# Fitting a helical minibinder to a GIY-YIG nuclease

A protein surface that mixes exposed aromatic rings with acidic side chains poses two problems at once: a binder must cover the hydrophobic groups, yet leave the charges either solvated or paired. The site considered here, on a bacterial GIY-YIG nuclease family protein, presented such a mixture to a 91-residue minibinder.

Target sequence: MGKISDAAFKGASGEKYGFQTFTLDSKFENVGAVYVYTKRTEVDGSGVQKFLFIGQTRRLEDAMFKHEKWNCLELNGVNCVCIHLDEDEPSRMKKEEDLLNANKTPCNQ

Starting binder: DDEYADFSLEELERAARKLSELYGELLDLAEDEDDRELVRDFFELAATRFATAATREQLARAVAFFSAMFIRLARHVLGDDARPLIERLRQ

In silico complex, binder last:
């Protein structure tokens, strides 16, 4: 219940962004972040994460349960959320786009 | 990672019934209309998934997901007063 691991996610630009992986029942402050919903599976002692949805928000805690895509996320087996804190909205939007351009996320439409 | 992976079908069905009761109780306690709508949405989605699960694995997946969302919703609606409901979920 809480933080599981650290991960680096690579955008289409080649830039790597540091994320922290949390359980779905984790509590957050309402801060700015880029977030990724994942299905995490242990493979040979390592966590492998399938990206299901990528987003950004200025109010992290509010965003975590007011999400129109919960139906898609549940059907795809979501079990984790990965967080990259960033209070600068232009920066968050660029990172979100960069990550979306690098990943197929079934729940982003 | 998945605390419900080793539950029998009977244990999962009991967990699903308990969780449905807790969602109903949380809905009854929610006074803000936006909160009530949010809780109702998750309650209805959970009920659908529990009713349509075709395998033990699908039911386990649903119970795990809706348990995590219940904890978040209870904290959102009740703040620190959510503790008794969360403890009941874990029993």
């Amino acid at each position: 219940m809480g933080k599981i691991s650290d991960a680096a996610f690579k955008g289409a630009s080649g830039e790597k962004y540091g994320f922290q992986t949390f359980t779905l029942d984790s509590k957050f402050e309402n801060v700015g972040a880029v977030y990724v919903y994942t299905k995490r599976t242990e493979v040979d002692g390592s966590g492998v994460q399938k990206f299901l949805f990528i987003g950004q928000t200025r109010r992290l805690e509010d965003a975590m349960f007011k999400h129109e895509k919960w139906n898609c996320l549940e059907l795809n087996g979501v079990n984790c959320v990965c967080i990259h804190l960033d209070e600068d909205e232009p920066s968050r939007m660029k990172k979100e786009e960069d990550l979306l351009n690098a990943n197929k996320t079934p729940c982003n439409q | 990672d998945d605390e419900y992976a080793d539950f029998s079908l009977e244990e999962l069905e009991r967990a699903a019934r308990k969780l449905s009761e807790l969602y109903g109780e949380l809905l009854d306690l929610a006074e803000d209309e936006d909160d009530r709508e949010l809780v109702r949405d998750f309650f209805e989605l959970a009920a659908t998934r529990f009713a349509t699960a075709a395998t033990r694995e699908q039911l386990a997946r649903a119970v795990a997901f809706f348990s995590a969302m219940f904890i978040r919703l209870a904290r959102h609606v009740l703040g620190d007063d959510a503790r008794p409901l969360i403890e009941r979920l874990r029993q």

All structures were modelled, and every reported effect reflects a computed assessment of the interface rather than a measurement.

The binder initially met the target with helices 2 and 3. Its Leu38, Leu73 and His76 lay against target Phe65, while its Phe42, Phe65 and Met69 covered target Trp70. Binder arginines formed salt bridges with target Glu61 and Glu74.

## Helix 3 and the target loop around Asp25

The first trial introduced A68P in helix 3, where Ala68 had rested against target Leu24 and Asp25. Predicted affinity rose, and the substitution was kept. Proline touched the same residues, so the contacts did not explain the gain.

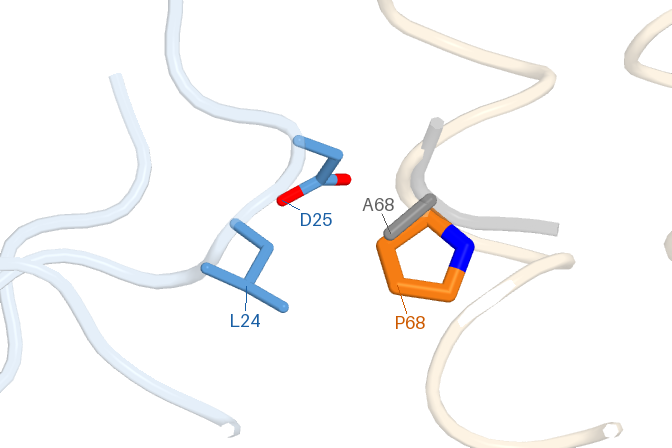
A68P beside target Leu24 and Asp25, with the old side chain in gray, the new one in orange and target residues in blue. Here and below, any dashes link polar atoms that lie close in one sampled model; the discussion ignores those that don't recur across predictions.

Next, P68A+R72K restored the alanine and replaced binder Arg72, which had formed a salt bridge with target Glu61, hydrogen-bonded to the Ser26 backbone and contacted Met64 and Phe65. The pair was predicted to bind more tightly and became the best design so far. Ala68 only grazed the target loop, while Lys72 kept the arginine's interactions and also lay against target Asp25. Because this design differed from the start only by R72K, lysine accounted for the advantage over the start, perhaps by fitting the site more easily than a broad guanidinium group.

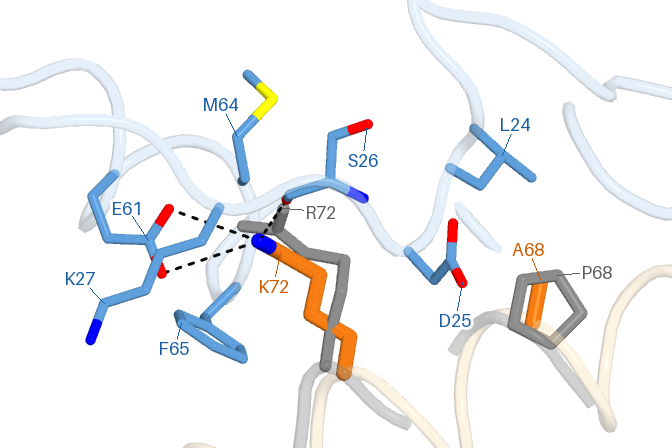
P68A+R72K with target Leu24, Asp25, Ser26, Glu61, Met64 and Phe65.

S67A removed a hydroxyl from a helix 3 residue that had no persistent contact with the target. The substitution was predicted to be deleterious and was dropped. Ala67 made no lasting contact either, but contacts shifted elsewhere, including loss of the salt bridge from binder Arg61 to target Glu74. The effect was probably indirect.

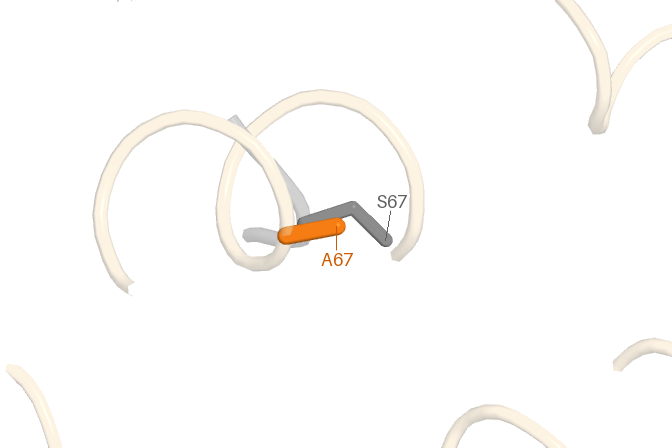
S67A, with no target residue near enough to be drawn.

In A62G+K72V, glycine replaced an alanine that had brushed target Glu74, and valine replaced the lysine paired with target Glu61. Predicted affinity fell steeply, and the variant could not be placed reliably on the target. Loss of the charge may have been responsible, although both new residues also favor helices less than those they replaced.

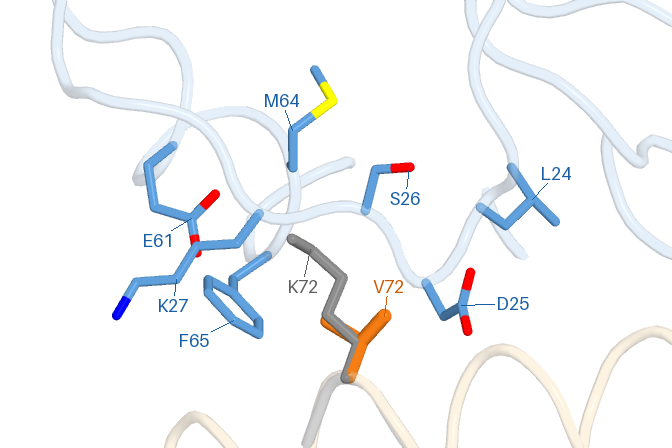
K72V laid onto the earlier design's pose, near target Asp25, Ser26, Glu61 and Phe65.

## The binder's amino terminus and the surface around target Trp70 and Glu74

D1E lengthened the binder's first residue, a loop aspartate without a regular partner on the target. The change was predicted to be neutral and was not retained. Glutamate likewise found no stable contact and preserved the charge, which probably explained the indifference.

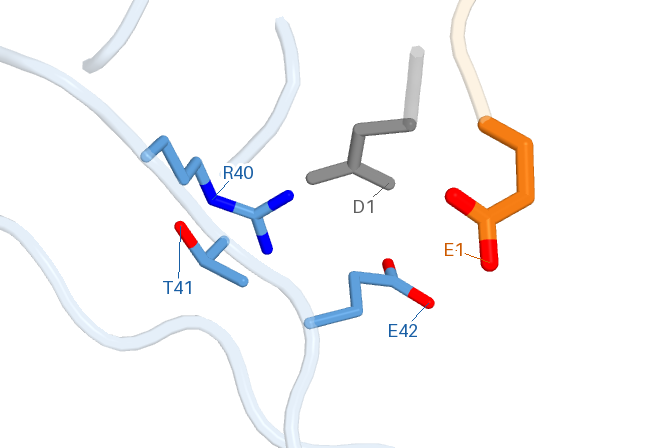
D1E with target Arg40, Thr41 and Glu42.

D1N+R49H altered the terminus together with helix 2. There, Arg49 had hydrogen-bonded to target Asn71, formed a salt bridge with Glu74 and leaned on Leu75. The combination was predicted to be beneficial, and both substitutions joined R72K in the best design so far. His49 hydrogen-bonded to target Asn71 and Glu74 and lay against both, as well as Leu75, whereas Asn1 remained unengaged. A compact polar ring suited to this patch was the likelier cause, but R49H was never tested alone.

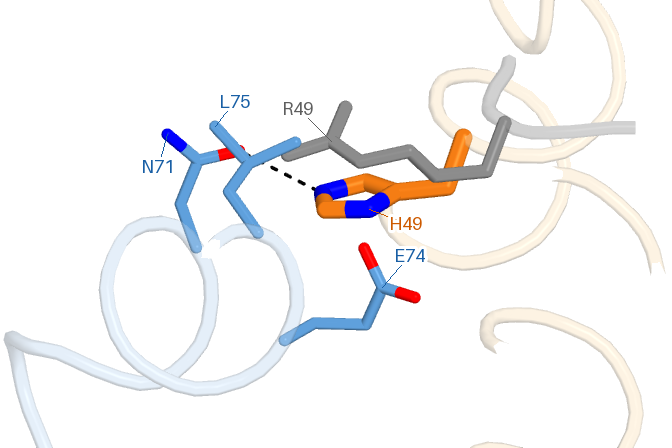
R49H with target Asn71, Glu74 and Leu75.

M69F put an aromatic ring in place of the helix 3 methionine that touched target Trp70. The variant was predicted to bind more weakly. Phe69 kept that contact and reached target Leu24, as did binder Ala68, so the added contacts brought no net benefit. Flexible methionine may have conformed to the surface better than a rigid ring.

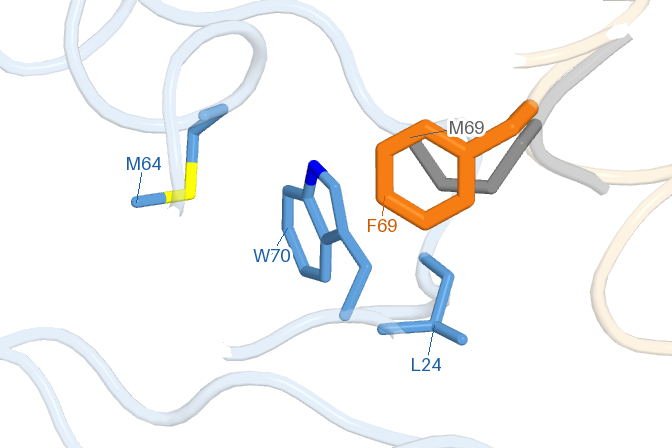
M69F with target Leu24, Met64 and Trp70.

N1E+R61E placed acids at the unengaged terminus and in helix 3. Binder Arg61 had held target Glu74 by a salt bridge and a hydrogen bond to its backbone, while lying along Leu75 and Gly77. Predicted affinity fell. The binder's new Glu61 paired with target Lys39 instead, and its Glu1 grazed target Ile4. The replacement salt bridge apparently did not make up for the arginine's interactions.

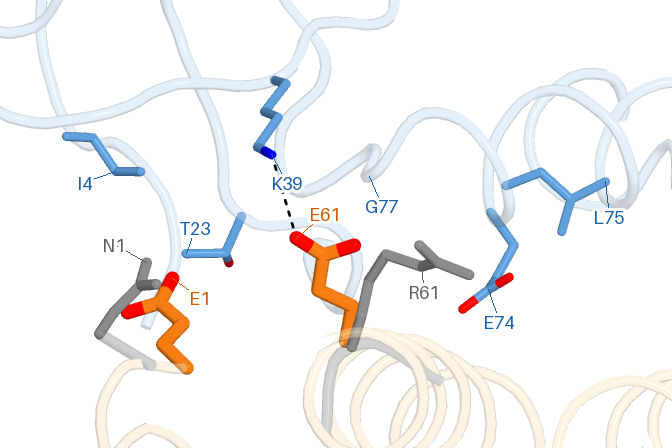
N1E+R61E with target Ile4, Lys39, Glu74, Leu75 and Gly77.

R61N+A62H changed the same arginine and its neighbor Ala62, whose backbone now hydrogen-bonded to target Glu74. A large fall in predicted affinity followed. His62 hydrogen-bonded to that glutamate and binder Phe66 gained contact with it, but Asn61 scarcely reached it, and binder His49 no longer packed against target Asn71. Either the lost salt bridge or the added bulk at position 62 could have been responsible.

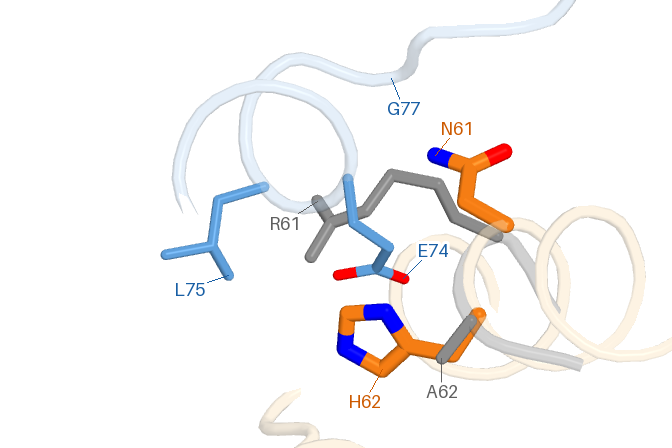
R61N+A62H with target Glu74, Leu75 and Gly77.

L45V+I71L exchanged aliphatic residues on both helices: Leu45 had lain against target Trp70 and Asn71, and Ile71 against target Asp25. Together the substitutions were predicted to be deleterious. Leu71 preserved its predecessor's contact, whereas Val45 lost target Trp70 and only skimmed Asn71. This suggested that valine was too short, although its effect was not isolated.

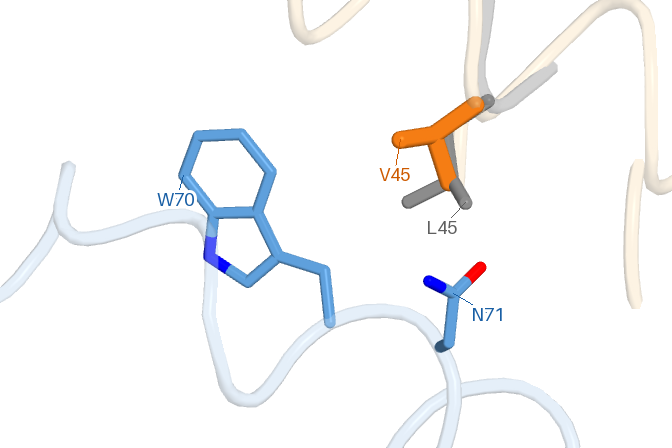
L45V with target Trp70 and Asn71.

H49V+R61K replaced the histidine hydrogen-bonded to target Asn71 and Glu74, along with the arginine paired with Glu74. The resulting design was predicted to bind far more weakly. Val49 merely touched the glutamate, the backbone hydrogen bond from binder Ala62 disappeared, and Lys61 sat near the like charge of target Lys39. The polar network seemed to have unravelled even though position 61 remained positive.

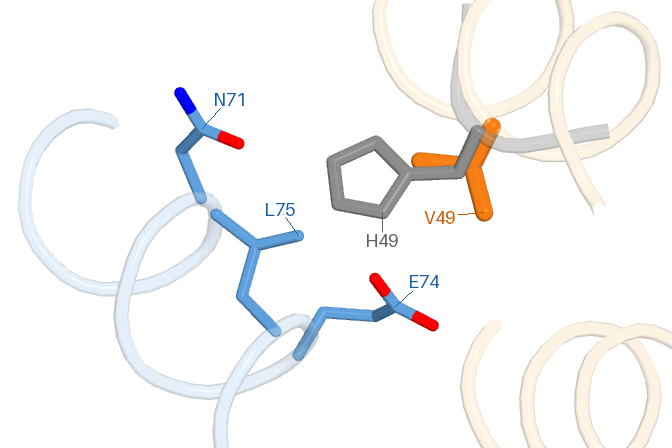
H49V with target Asn71, Glu74 and Leu75.

L45I+R75S changed the leucine on target Trp70 and Asn71 and shortened a helix 3 arginine that only brushed target Met1 and Asp25. Predicted affinity declined. Ile45 retained just a faint contact with target Asn71, and Ser75 had no consistent partner. The resemblance to the valine result suggested that β-branched residues suited position 45 poorly, though R75S may have contributed.

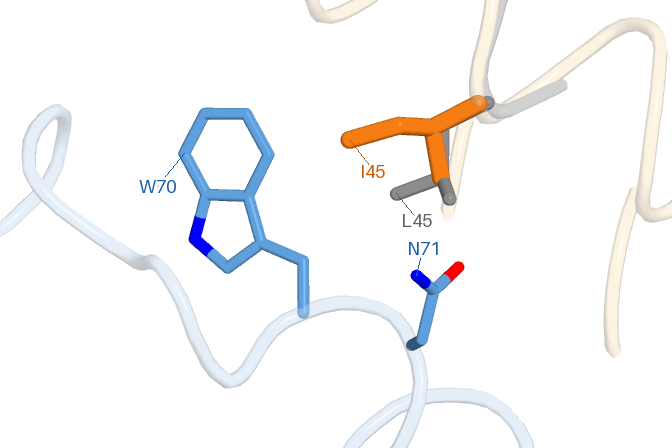
L45I with target Trp70 and Asn71.

## Target Glu61 and the neighboring aromatic surface

K72F substituted a phenyl ring for the lysine that lay across target Met64 and Phe65 and bonded to Glu61 and the Ser26 backbone. This single change was predicted to be strongly deleterious, and no trustworthy binding geometry emerged. Phenylalanine offered hydrophobic surface, but its side chain could supply neither polar interaction, a likely reason for the loss.

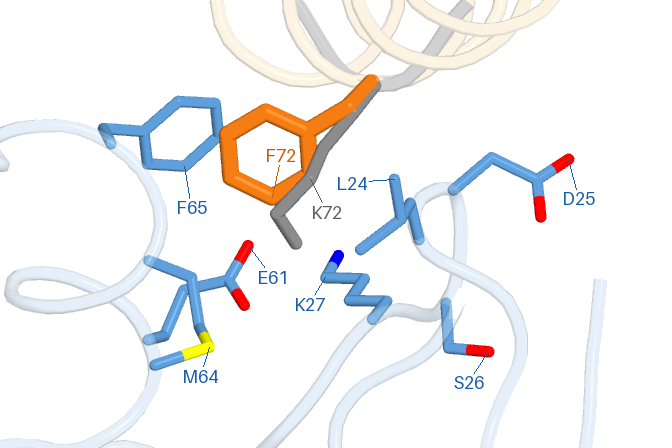
K72F laid onto the earlier design's pose, near target Ser26, Glu61, Met64 and Phe65.

L45Y+F65I enlarged the leucine beside target Trp70 and Asn71 and replaced binder Phe65, which had spanned target Leu24, Trp70, Glu74 and Val78. Predicted affinity dropped sharply. Tyr45 touched target His67 and Asn71 but left Trp70, while Ile65 no longer reached target Leu24. Binder Arg61 also lost contact with target Leu75. Poorer coverage of the hydrophobic patch was a plausible cause, with each substitution's share unknown.

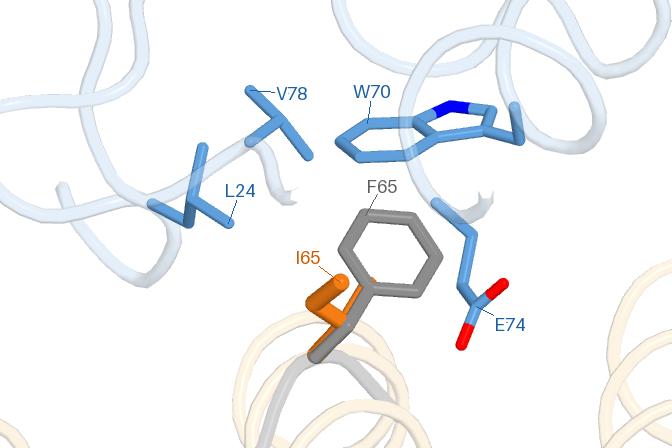
F65I with target Leu24, Trp70, Glu74 and Val78.

K72L+R75D exchanged the lysine paired with target Glu61 for leucine and reversed the charge of the arginine that grazed target Met1 and Asp25. Much weaker binding was predicted, and the arrangement of the complex was uncertain. Leucine could not form the salt bridge, and an aspartate near target Asp25 may have added repulsion.

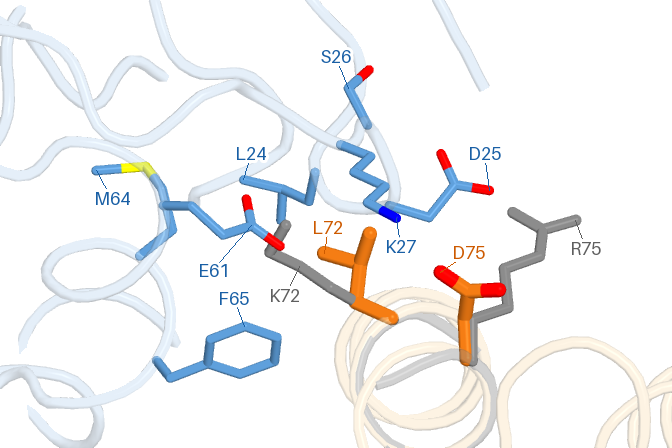
K72L+R75D laid onto the earlier design's pose, near target Asp25, Ser26, Glu61 and Phe65.

K72A trimmed the same lysine, the partner of target Ser26 and Glu61, to a methyl side chain. Predicted affinity fell by a wide margin, again without a dependable model of the complex. Since alanine is small and favors helices, crowding or helix disruption was an unlikely cause. Loss of the long, positively charged side chain best explained the results for all the nonpolar replacements here.

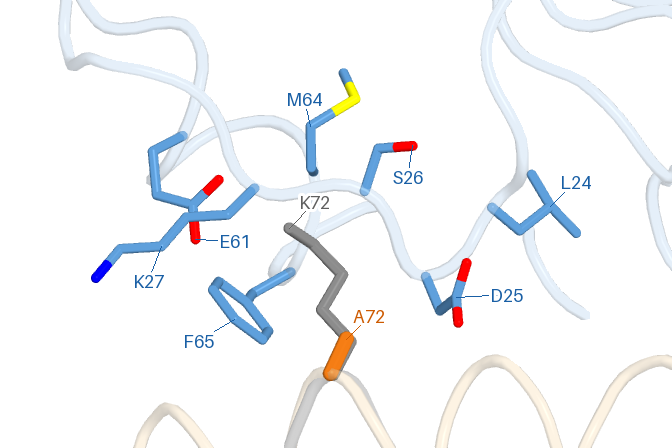
K72A laid onto the earlier design's pose, near target Ser26, Glu61, Met64 and Phe65.

## The interface as a whole

The best design overall carried D1N+R49H+R72K and was predicted to bind far more tightly than the start, through a confidently modelled interface.

Final binder: NDEYADFSLEELERAARKLSELYGELLDLAEDEDDRELVRDFFELAATHFATAATREQLARAVAFFSAMFIKLARHVLGDDARPLIERLRQ

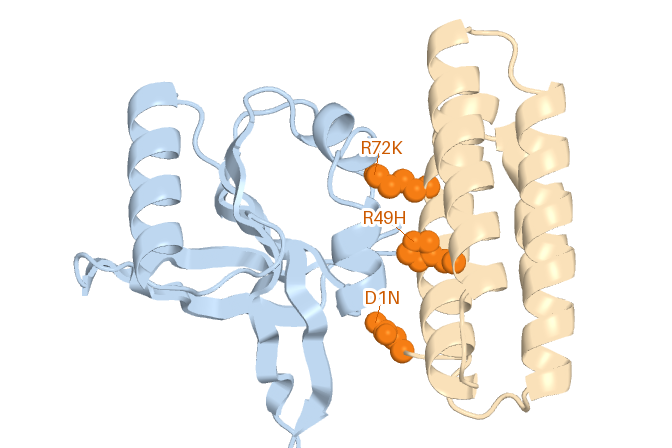
The final complex, with the target in pale blue, the binder in pale orange and side chains that differ from the start as orange spheres.

The predictions favored a hydrophobic center flanked by polar anchors. The best-supported anchor was a positive side chain at binder position 72, lysine in preference to arginine, reaching target Glu61 and the Ser26 backbone. On the other side, they favored binder His49, Arg61 and the backbone of a small Ala62 gathered around target Glu74, although that evidence came from paired substitutions. Between the anchors, the preferred cover for target Trp70 was the binder's leucine at 45, phenylalanine at 65 and flexible methionine at 69. Binder Leu38, Phe42, Leu73 and His76 also covered the target's aromatic rings but were never varied.

The predictions argued most strongly against a nonpolar residue at position 72. They also disfavored M69F, S67A and the variants that replaced Arg61 or Leu45, even when new contacts appeared in compensation.